# Shaping a nanobody against a Planctomycetota nucleic acid-binding protein

The starting design is a 116-residue nanobody that cannot be placed with confidence on its target, a nucleic acid-binding protein from Planctomycetota. All structures and binding effects here are computed, not measured in a laboratory.

Starting nanobody: EVQLVESGGGLVQAGGSLRLFCAASGFTVSSLSMAWLRQAPGKRREWVALIKSGGSTEYADSVKDRFTISRDNAKNTVSLQMNSLKPEDTAIYFCARVFKDAVTLWGQGTQVTVSS

Target: MIFVDTWAWIGMADDTDQYHAAVIKQHRKLLKKNRRYVTTDAVLGELIDYLYDATAEPQARAFIRGLLGKANAGTLQLVHISPEYFQRAWQMRQKYHDKPDISFVDFTSMVVMQDLGIVDVFTGDAHFKKVNLGFRLFP

Co-folded model of the target and the binder:
């Protein structure tokens, strides 16, 4: 399994993103290896807000509907942030108070990854390295 | 169409001032982080100034107290006021839309040349 961060979803959804071609290439490699995608509702919330501000509404709507369809079909694992995940992320926010650039959504992602035993993350965001929890960034 | 278009570049003498403008179309700048980056000949592209969605700003040490990033939500533009220009400020300046630490949209760039 590989965790998919907002950065990677943006790169797939927005063909004006400077990393679009690289993200699509990495996505095709991961699919060829039958890598199962995992993400969270918190990541999707961040993505929805970004796409509705950064792209035309029909484009944003179509991409989000596509992801929700894949979640319903079971080809994308969508994890909901439980009260327990939220509390653990809140504890991580306090532990890493010296790293204000790491978002709370990133901490919820890290908690889900730890709980599911996932070390691989599809992101260009160095924040996953800054916590030194053994995460491996793709690309 | 979604795009960023820079303007206001040109030739200026050392010690002079210049104001760059970036017009956004297809999205609004007010709710997003926007930045200016620059690339000098033979060098890597570097961060110059960032304005976050909440309005806070950050600057590279080399331009701090000389450059000011601002945005005009009514005109949907971002600007960079550059004062006390030095020859080492010579570069192509790019407007960018940003998510966290990553650029998600580039402008084509505008040349700034500072002569001694």
């Amino acid at each position: 399994m590989i965790f998919v961060d907002t950065w990677a979803w943006i790169g797939m959804a927005d063909d004006t993103d400077q990393y679009h071609a690289a993200v699509i290439k990495q996505h095709r490699k991961l699919l060829k290896k039958n890598r199962r995608y995992v993400t969270t509702d918190a990541v999707l919330g961040e993505l929805i807000d970004y796409l509705y501000d950064a792209t035309a509404e029909p484009q944003a709507r179509a991409f989000i509907r596509g992801l929700l369809g894949k979640a319903n079909a079971g080809t994308l694992q969508l994890v909901h942030i439980s009260p327990e995940y939220f509390q653990r992320a809140w504890q991580m926010r306090q532990k890493y108070h010296d790293k204000p650039d790491i978002s709370f959504v990133d901490f919820t992602s890290m908690v889900v990854m730890q709980d599911l035993g996932i070390v691989d993350v599809f992101t260009g965001d160095a924040h996953f390295k800054k916590v030194n929890l053994g995460f491996r960034l793709f690309p | 169409e979604v795009q960023l278009v820079e303007s206001g570049g040109g030739l200026v003498q050392a010690g002079g001032s210049l104001r760059l403008f970036c017009a956004a179309s297809g999205f609004t700048v007010s709710s997003l982080s926007m930045a200016w980056l620059r690339q000098a000949p033979g060098k890597r592209r570097e961060w110059v100034a960032l304005i976050k969605s909440g309005g806070s700003t950050e600057y590279a040490d080399s331009v701090k107290d000389r450059f000011t990033i601002s945005r005009d939500n009514a005109k949907n533009t971002v600007s960079l006021q550059m004062n006390s220009l030095k020859p080492e400020d010579t570069a192509i300046y790019f407007c960018a839309r940003v998510f966290k630490d990553a650029v998600t949209l580039w402008g084509q760039g505008t040349q700034v040349t500072v002569s001694s």

Residues are numbered sequentially along each chain, not by an antibody scheme. Every change is made to the nanobody, and each mutant is compared with the parent sequence, the best design up to that point.

## Mutant 1

Q: Is predicted binding preserved, improved or reduced following F99→I?

A: Reduced. An aromatic ring in the binder's CDR3 loop gives way to a smaller, branched side chain. Neither version has a reliable placement, so contacts cannot explain the loss.

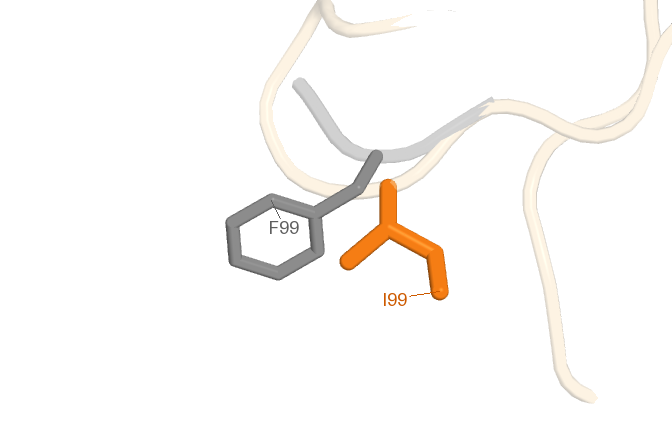
F99→I, with the old binder overlaid on the new pose, the old side chain gray and the new one orange; target residues, blue in close-ups, are too distant to appear here. In every panel, a dashed line is a polar contact in that particular model; the text follows the consensus of the predictions, so the two can differ.

## Mutant 2

Q: What would you expect S31→D/F99→K to do to binding strength, if anything?

A: It is expected to weaken it. CDR1 gains a negative charge, and CDR3 trades its ring for a positive one. The binder's position remains uncertain, and the two effects cannot be separated.

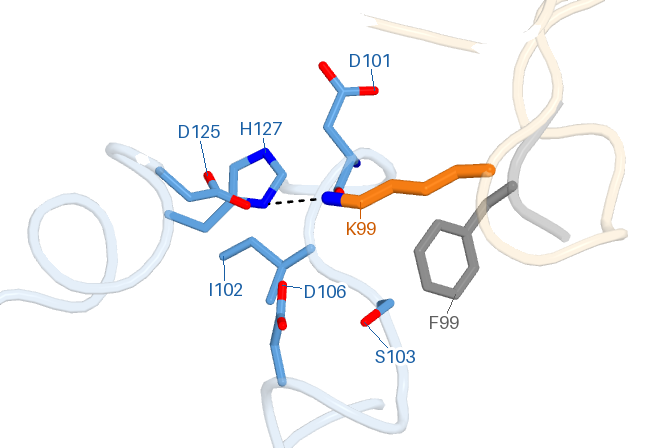
F99→K, with the old binder overlaid on the new pose, near target D101, S103, D106, D125 and H127.

## Mutant 3

Q: Would you keep the L105→T mutant or drop it?

A: Drop it; predicted binding suffers. The end of CDR3 becomes smaller and more polar, but there is no trustworthy interface to show why that matters.

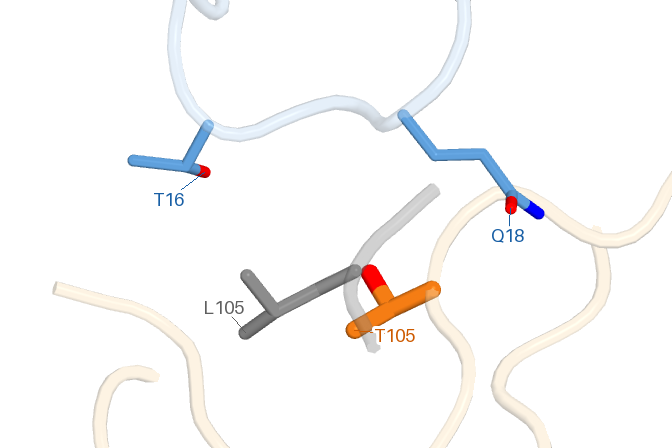
L105→T beside target T16 and Q18.

## Mutant 4

Q: Is L32→V/R97→Y worse at binding than the parent sequence?

A: Yes, it is predicted to be worse. A hydrophobic CDR1 side chain shortens and CDR3 loses a positive charge. With neither design settled on the target, the cause stays open.

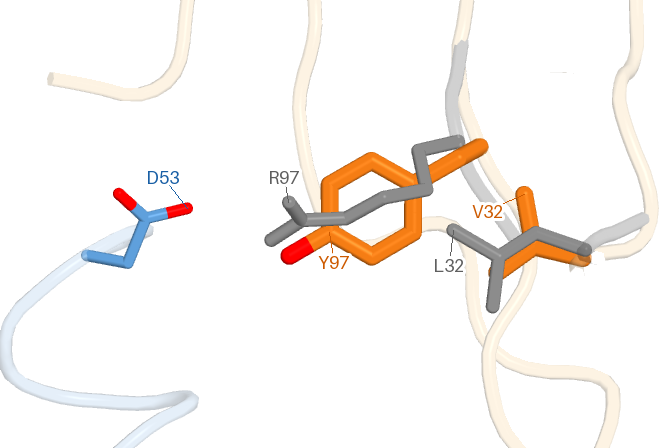
R97→Y and L32→V, shown with target D53.

## Mutant 5

Q: Is binding preserved, improved or reduced following K100→Y/T104→L/L105→Y?

A: Reduced, by prediction. CDR3 loses a charge and becomes more aromatic and hydrophobic, yet still finds no definite fit. No single change can be blamed.

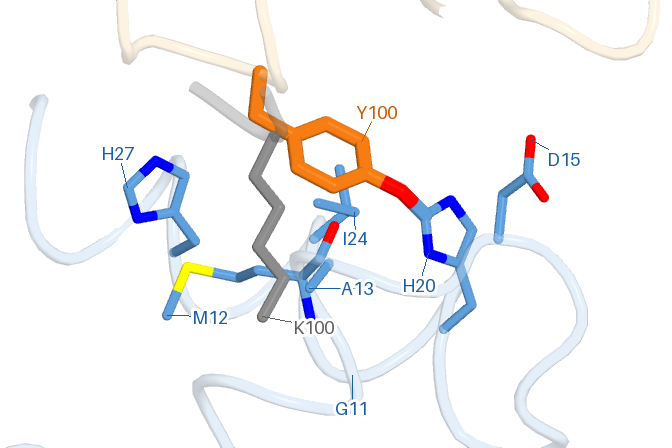
K100→Y, with the old binder overlaid on the new pose, near target M12, D15, H20, I24 and H27.

## Mutant 6

Q: What effect, if any, would you expect S31→G/D101→E to have on binding?

A: It is expected to strengthen it, and both changes carry forward. The nanobody now takes a defined position. In CDR3, its E101 rests against target H127 and hydrogen-bonds to it, while G31 in CDR1 grazes target D53.

Glutamate's extra carbon may supply the reach to that histidine, although it also sits near the like charges of the target's own D101 and D125. Glycine may help CDR1 adjust, so the credit belongs to the pair.

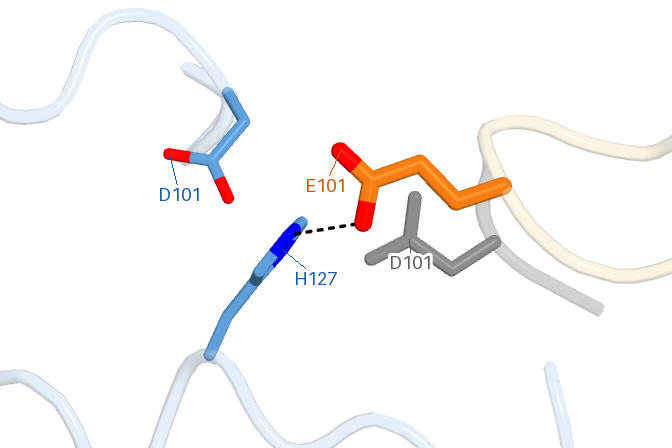
The binder's D101→E beside the target's D101 and H127.

## Mutant 7

Q: Should L105→I be kept or dropped?

A: Drop it; predicted binding suffers badly. Binder L105 only brushes target T16, yet with isoleucine the defined placement disappears. So light a contact does not explain the loss, though branching nearer the backbone might disturb CDR3.

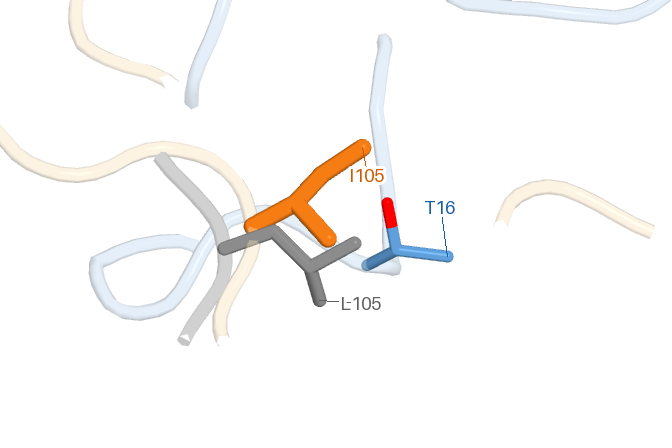
L105→I next to target T16.

## Mutant 8

Q: Does S53→P/V98→G/A102→N bind worse than the parent sequence?

A: No, it is predicted to bind better, and all three changes carry forward. In CDR3, N102 packs against target W7, which alanine only skimmed, and G98 makes a faint new contact with target Y50. Binder position 53, in CDR2, has no lasting contact before or after. Fuller coverage of the tryptophan is a plausible reason, but it is not tested alone.

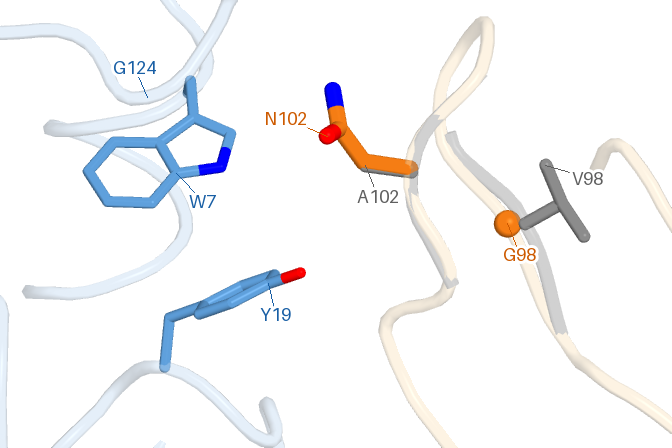
A102→N and V98→G, shown with target W7, Y19 and G124.

## Mutant 9

Q: Does S30→R/L32→Y/T104→I preserve, improve or reduce binding?

A: It greatly reduces predicted binding, and no reliable placement remains. In the parent sequence, S30 grazes target D53, and L32 lies against target Y50, D53 and A54. Binder T104 packs against target D17 and Y50, hydrogen-bonds to that tyrosine and pairs backbones with target Q18.

Isoleucine lacks threonine's hydroxyl, and the larger CDR1 residues may crowd the target helix. Either could contribute.

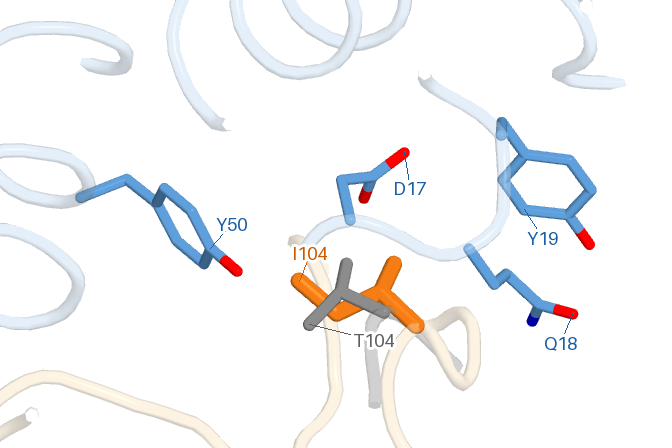
T104→I, overlaid on the parent's pose, among target D17, Q18, Y19 and Y50.

## Mutant 10

Q: How would you expect F27→Y/V103→Y to affect binding, if at all?

A: It is expected to weaken it sharply. In CDR1, Y27 gives up the packing that F27 makes with target A54. In CDR3, the backbone hydrogen bond from V103 to target Q18 gives way to glancing contacts with target D17 and Q18.

Binder T104 also loses its backbone bond to Q18, and binder E101 its bond to target H127, suggesting a disturbance along the loop.

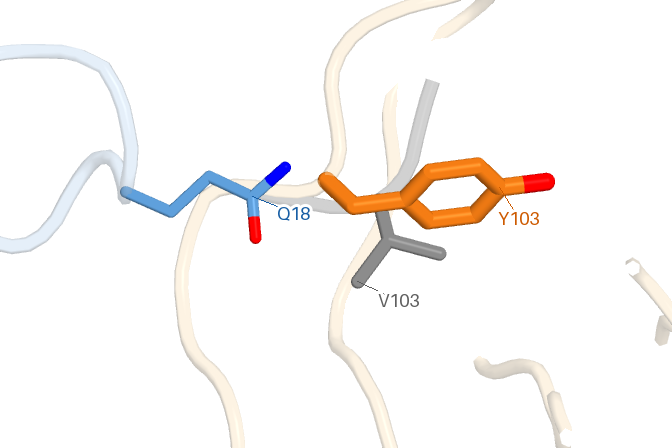
V103→Y beside target Q18.

## Mutant 11

Q: Would you keep F99→N or drop it?

A: Drop it; computed binding falls steeply. Binder F99 nestles among target T6, I10, E46 and Y50, whereas the asparagine mutant has no dependable fit. A small polar amide probably cannot replace the ring's broad nonpolar surface. Isoleucine's earlier loss here suggests that hydrophobicity alone is not enough.

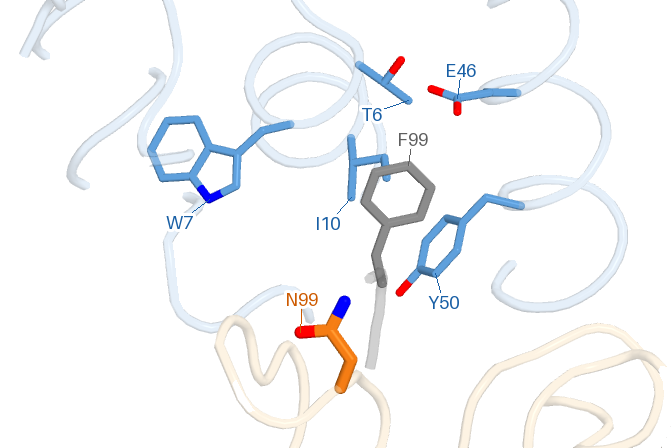
F99→N, overlaid on the parent's pose, among target T6, W7, I10, E46 and Y50.

## Mutant 12

Q: Is S30→G/R97→S a worse binder than the parent sequence?

A: Yes, far worse in the prediction, and its placement becomes uncertain. Binder R97, in CDR3, forms a salt bridge with target D14 and hydrogen bonds with target T16 and Y50. Serine has neither the charge nor the reach to do the same. That seems the likelier cause, since binder S30 only brushes target D53, but the changes are not separated.

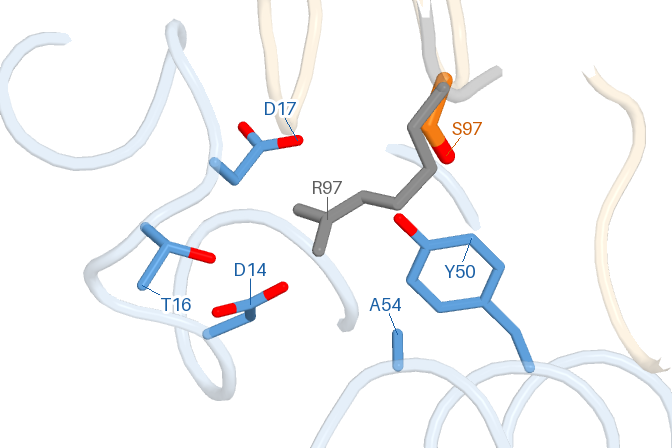
R97→S, overlaid on the parent's pose, near target D14, T16, D17, Y50 and A54.

## Mutant 13

Q: Is binding preserved, improved or reduced following R97→K/G98→K/T104→A?

A: Predicted binding is reduced, and the nanobody shifts. Its K97 keeps the salt bridge to target D14 and bonds to the backbone of target A54, but loses arginine's bonds to T16 and Y50. Binder K98 makes no steady contact. Binder A104 still meets target D17 but lets go of Q18 and Y50.

Elsewhere, binder N102 gains contacts with target W7 and I10, while binder V2 and F27 lose their packing. The gains apparently fail to repay the losses.

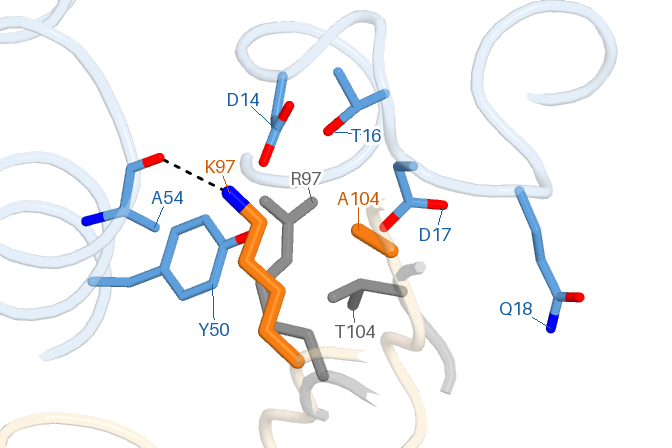
R97→K and T104→A among target D14, T16, D17, Q18, Y50 and A54.

## Mutant 14

Q: What would you expect S30→Y/L32→F/R97→K to do to binding?

A: It is expected to weaken it severely, leaving no clear placement. Two rings replace smaller binder residues that lie against target D53, and lysine replaces the arginine linking target D14, T16 and Y50. Crowding in CDR1 would fit mutant 9, and poorer hydrogen bonding would fit mutant 13, but neither is isolated.

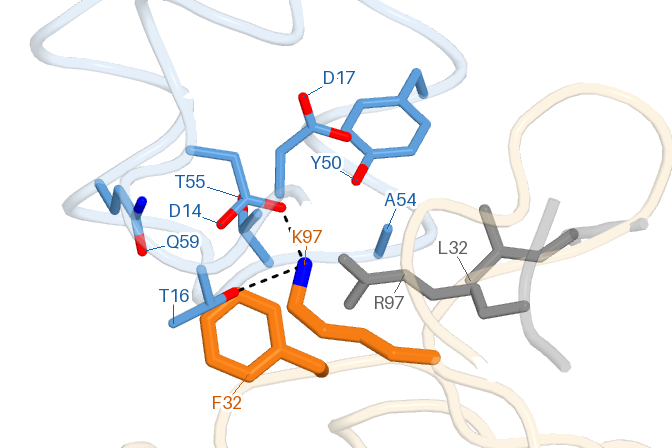
R97→K and L32→F, shown with target D14, T16, D17, Y50, A54, T55 and Q59.

## Mutant 15

Q: Is N102→F one to keep or to drop?

A: Keep it; predicted binding improves, making this the parent sequence. Where binder N102 packs only against target W7, F102 also reaches target Y19, G124 and D125. A large ring probably suits this aromatic patch by burying more of it.

Binder F99 stops packing against target E46, while binder E101 is no longer close to target D101, which may ease repulsion.

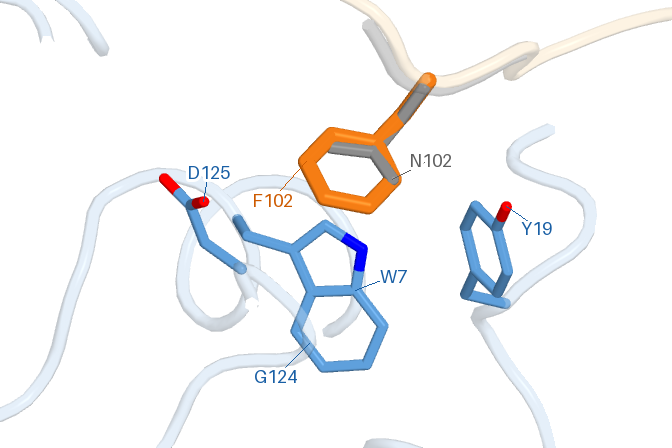
N102→F among target W7, Y19, G124 and D125.

## Mutant 16

Q: Is G98→V worse at binding than the parent sequence?

A: No, it is computed to be better, so the original valine returns and carries forward. Both residues only graze target Y50, so contacts do not explain the gain. Valine may steady CDR3 by limiting backbone freedom, and mutant 8 may have improved despite its glycine.

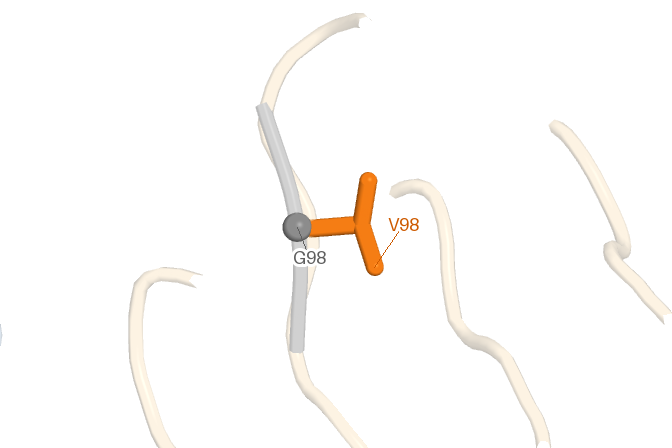
G98→V, with no target residue near enough to be drawn.

## Mutant 17

Q: Does T104→Y preserve, improve or reduce binding?

A: It greatly reduces predicted binding, and the defined fit is lost. Binder T104 sits against target D17 and Y50, hydrogen-bonding to Y50 and to the backbone of Q18. Tyrosine also has a hydroxyl, but carries it on a long ring that probably cannot fit the same space.

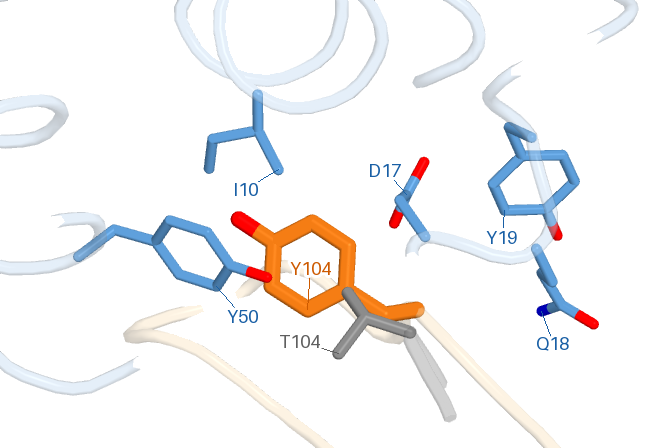
T104→Y, overlaid on the parent's pose, among target I10, D17, Q18, Y19 and Y50.

## What this target wants from a binder

The best design is mutant 16: EVQLVESGGGLVQAGGSLRLFCAASGFTVSGLSMAWLRQAPGKRREWVALIKPGGSTEYADSVKDRFTISRDNAKNTVSLQMNSLKPEDTAIYFCARVFKEFVTLWGQGTQVTVSS

It differs from the start by S31→G/S53→P/D101→E/A102→F and is predicted to bind far better, through a confidently modelled interface.

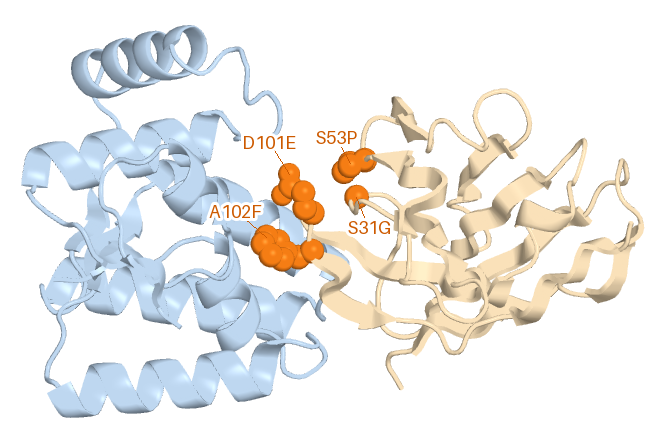
The final complex, with the target pale blue, the binder pale orange and side chains that differ from the start as orange spheres.

The predictions favor an interface carried by CDR3, with two aromatic anchors: binder F99 against target T6, I10 and Y50, and binder F102 against target W7 and Y19. Positive side chains meet the target's acids, R97 pairing with target D14 and K100 with target E46 and D106. A compact threonine at binder 104 hydrogen-bonds to target Y50, while the backbone at 103 and 104 holds target Q18.

Valine is favored over glycine at binder 98. The case for binder E101 is less certain: it arrives together with G31, and in the final design it lacks the bond to target H127 and remains near target D125. In CDR1, F27, T28 and L32 cover the target helix around Y50, D53 and A54, and framework V2 rests on target T16.

The predictions argue against replacing binder F99 or L105, or putting a bulky ring at 104. On the weaker evidence of combined changes, they also discourage replacing R97, removing the hydroxyl at 104, or enlarging binder positions 27, 30, 32 and 103. Added bulk is favored at 102, where an aromatic patch on the target can receive it.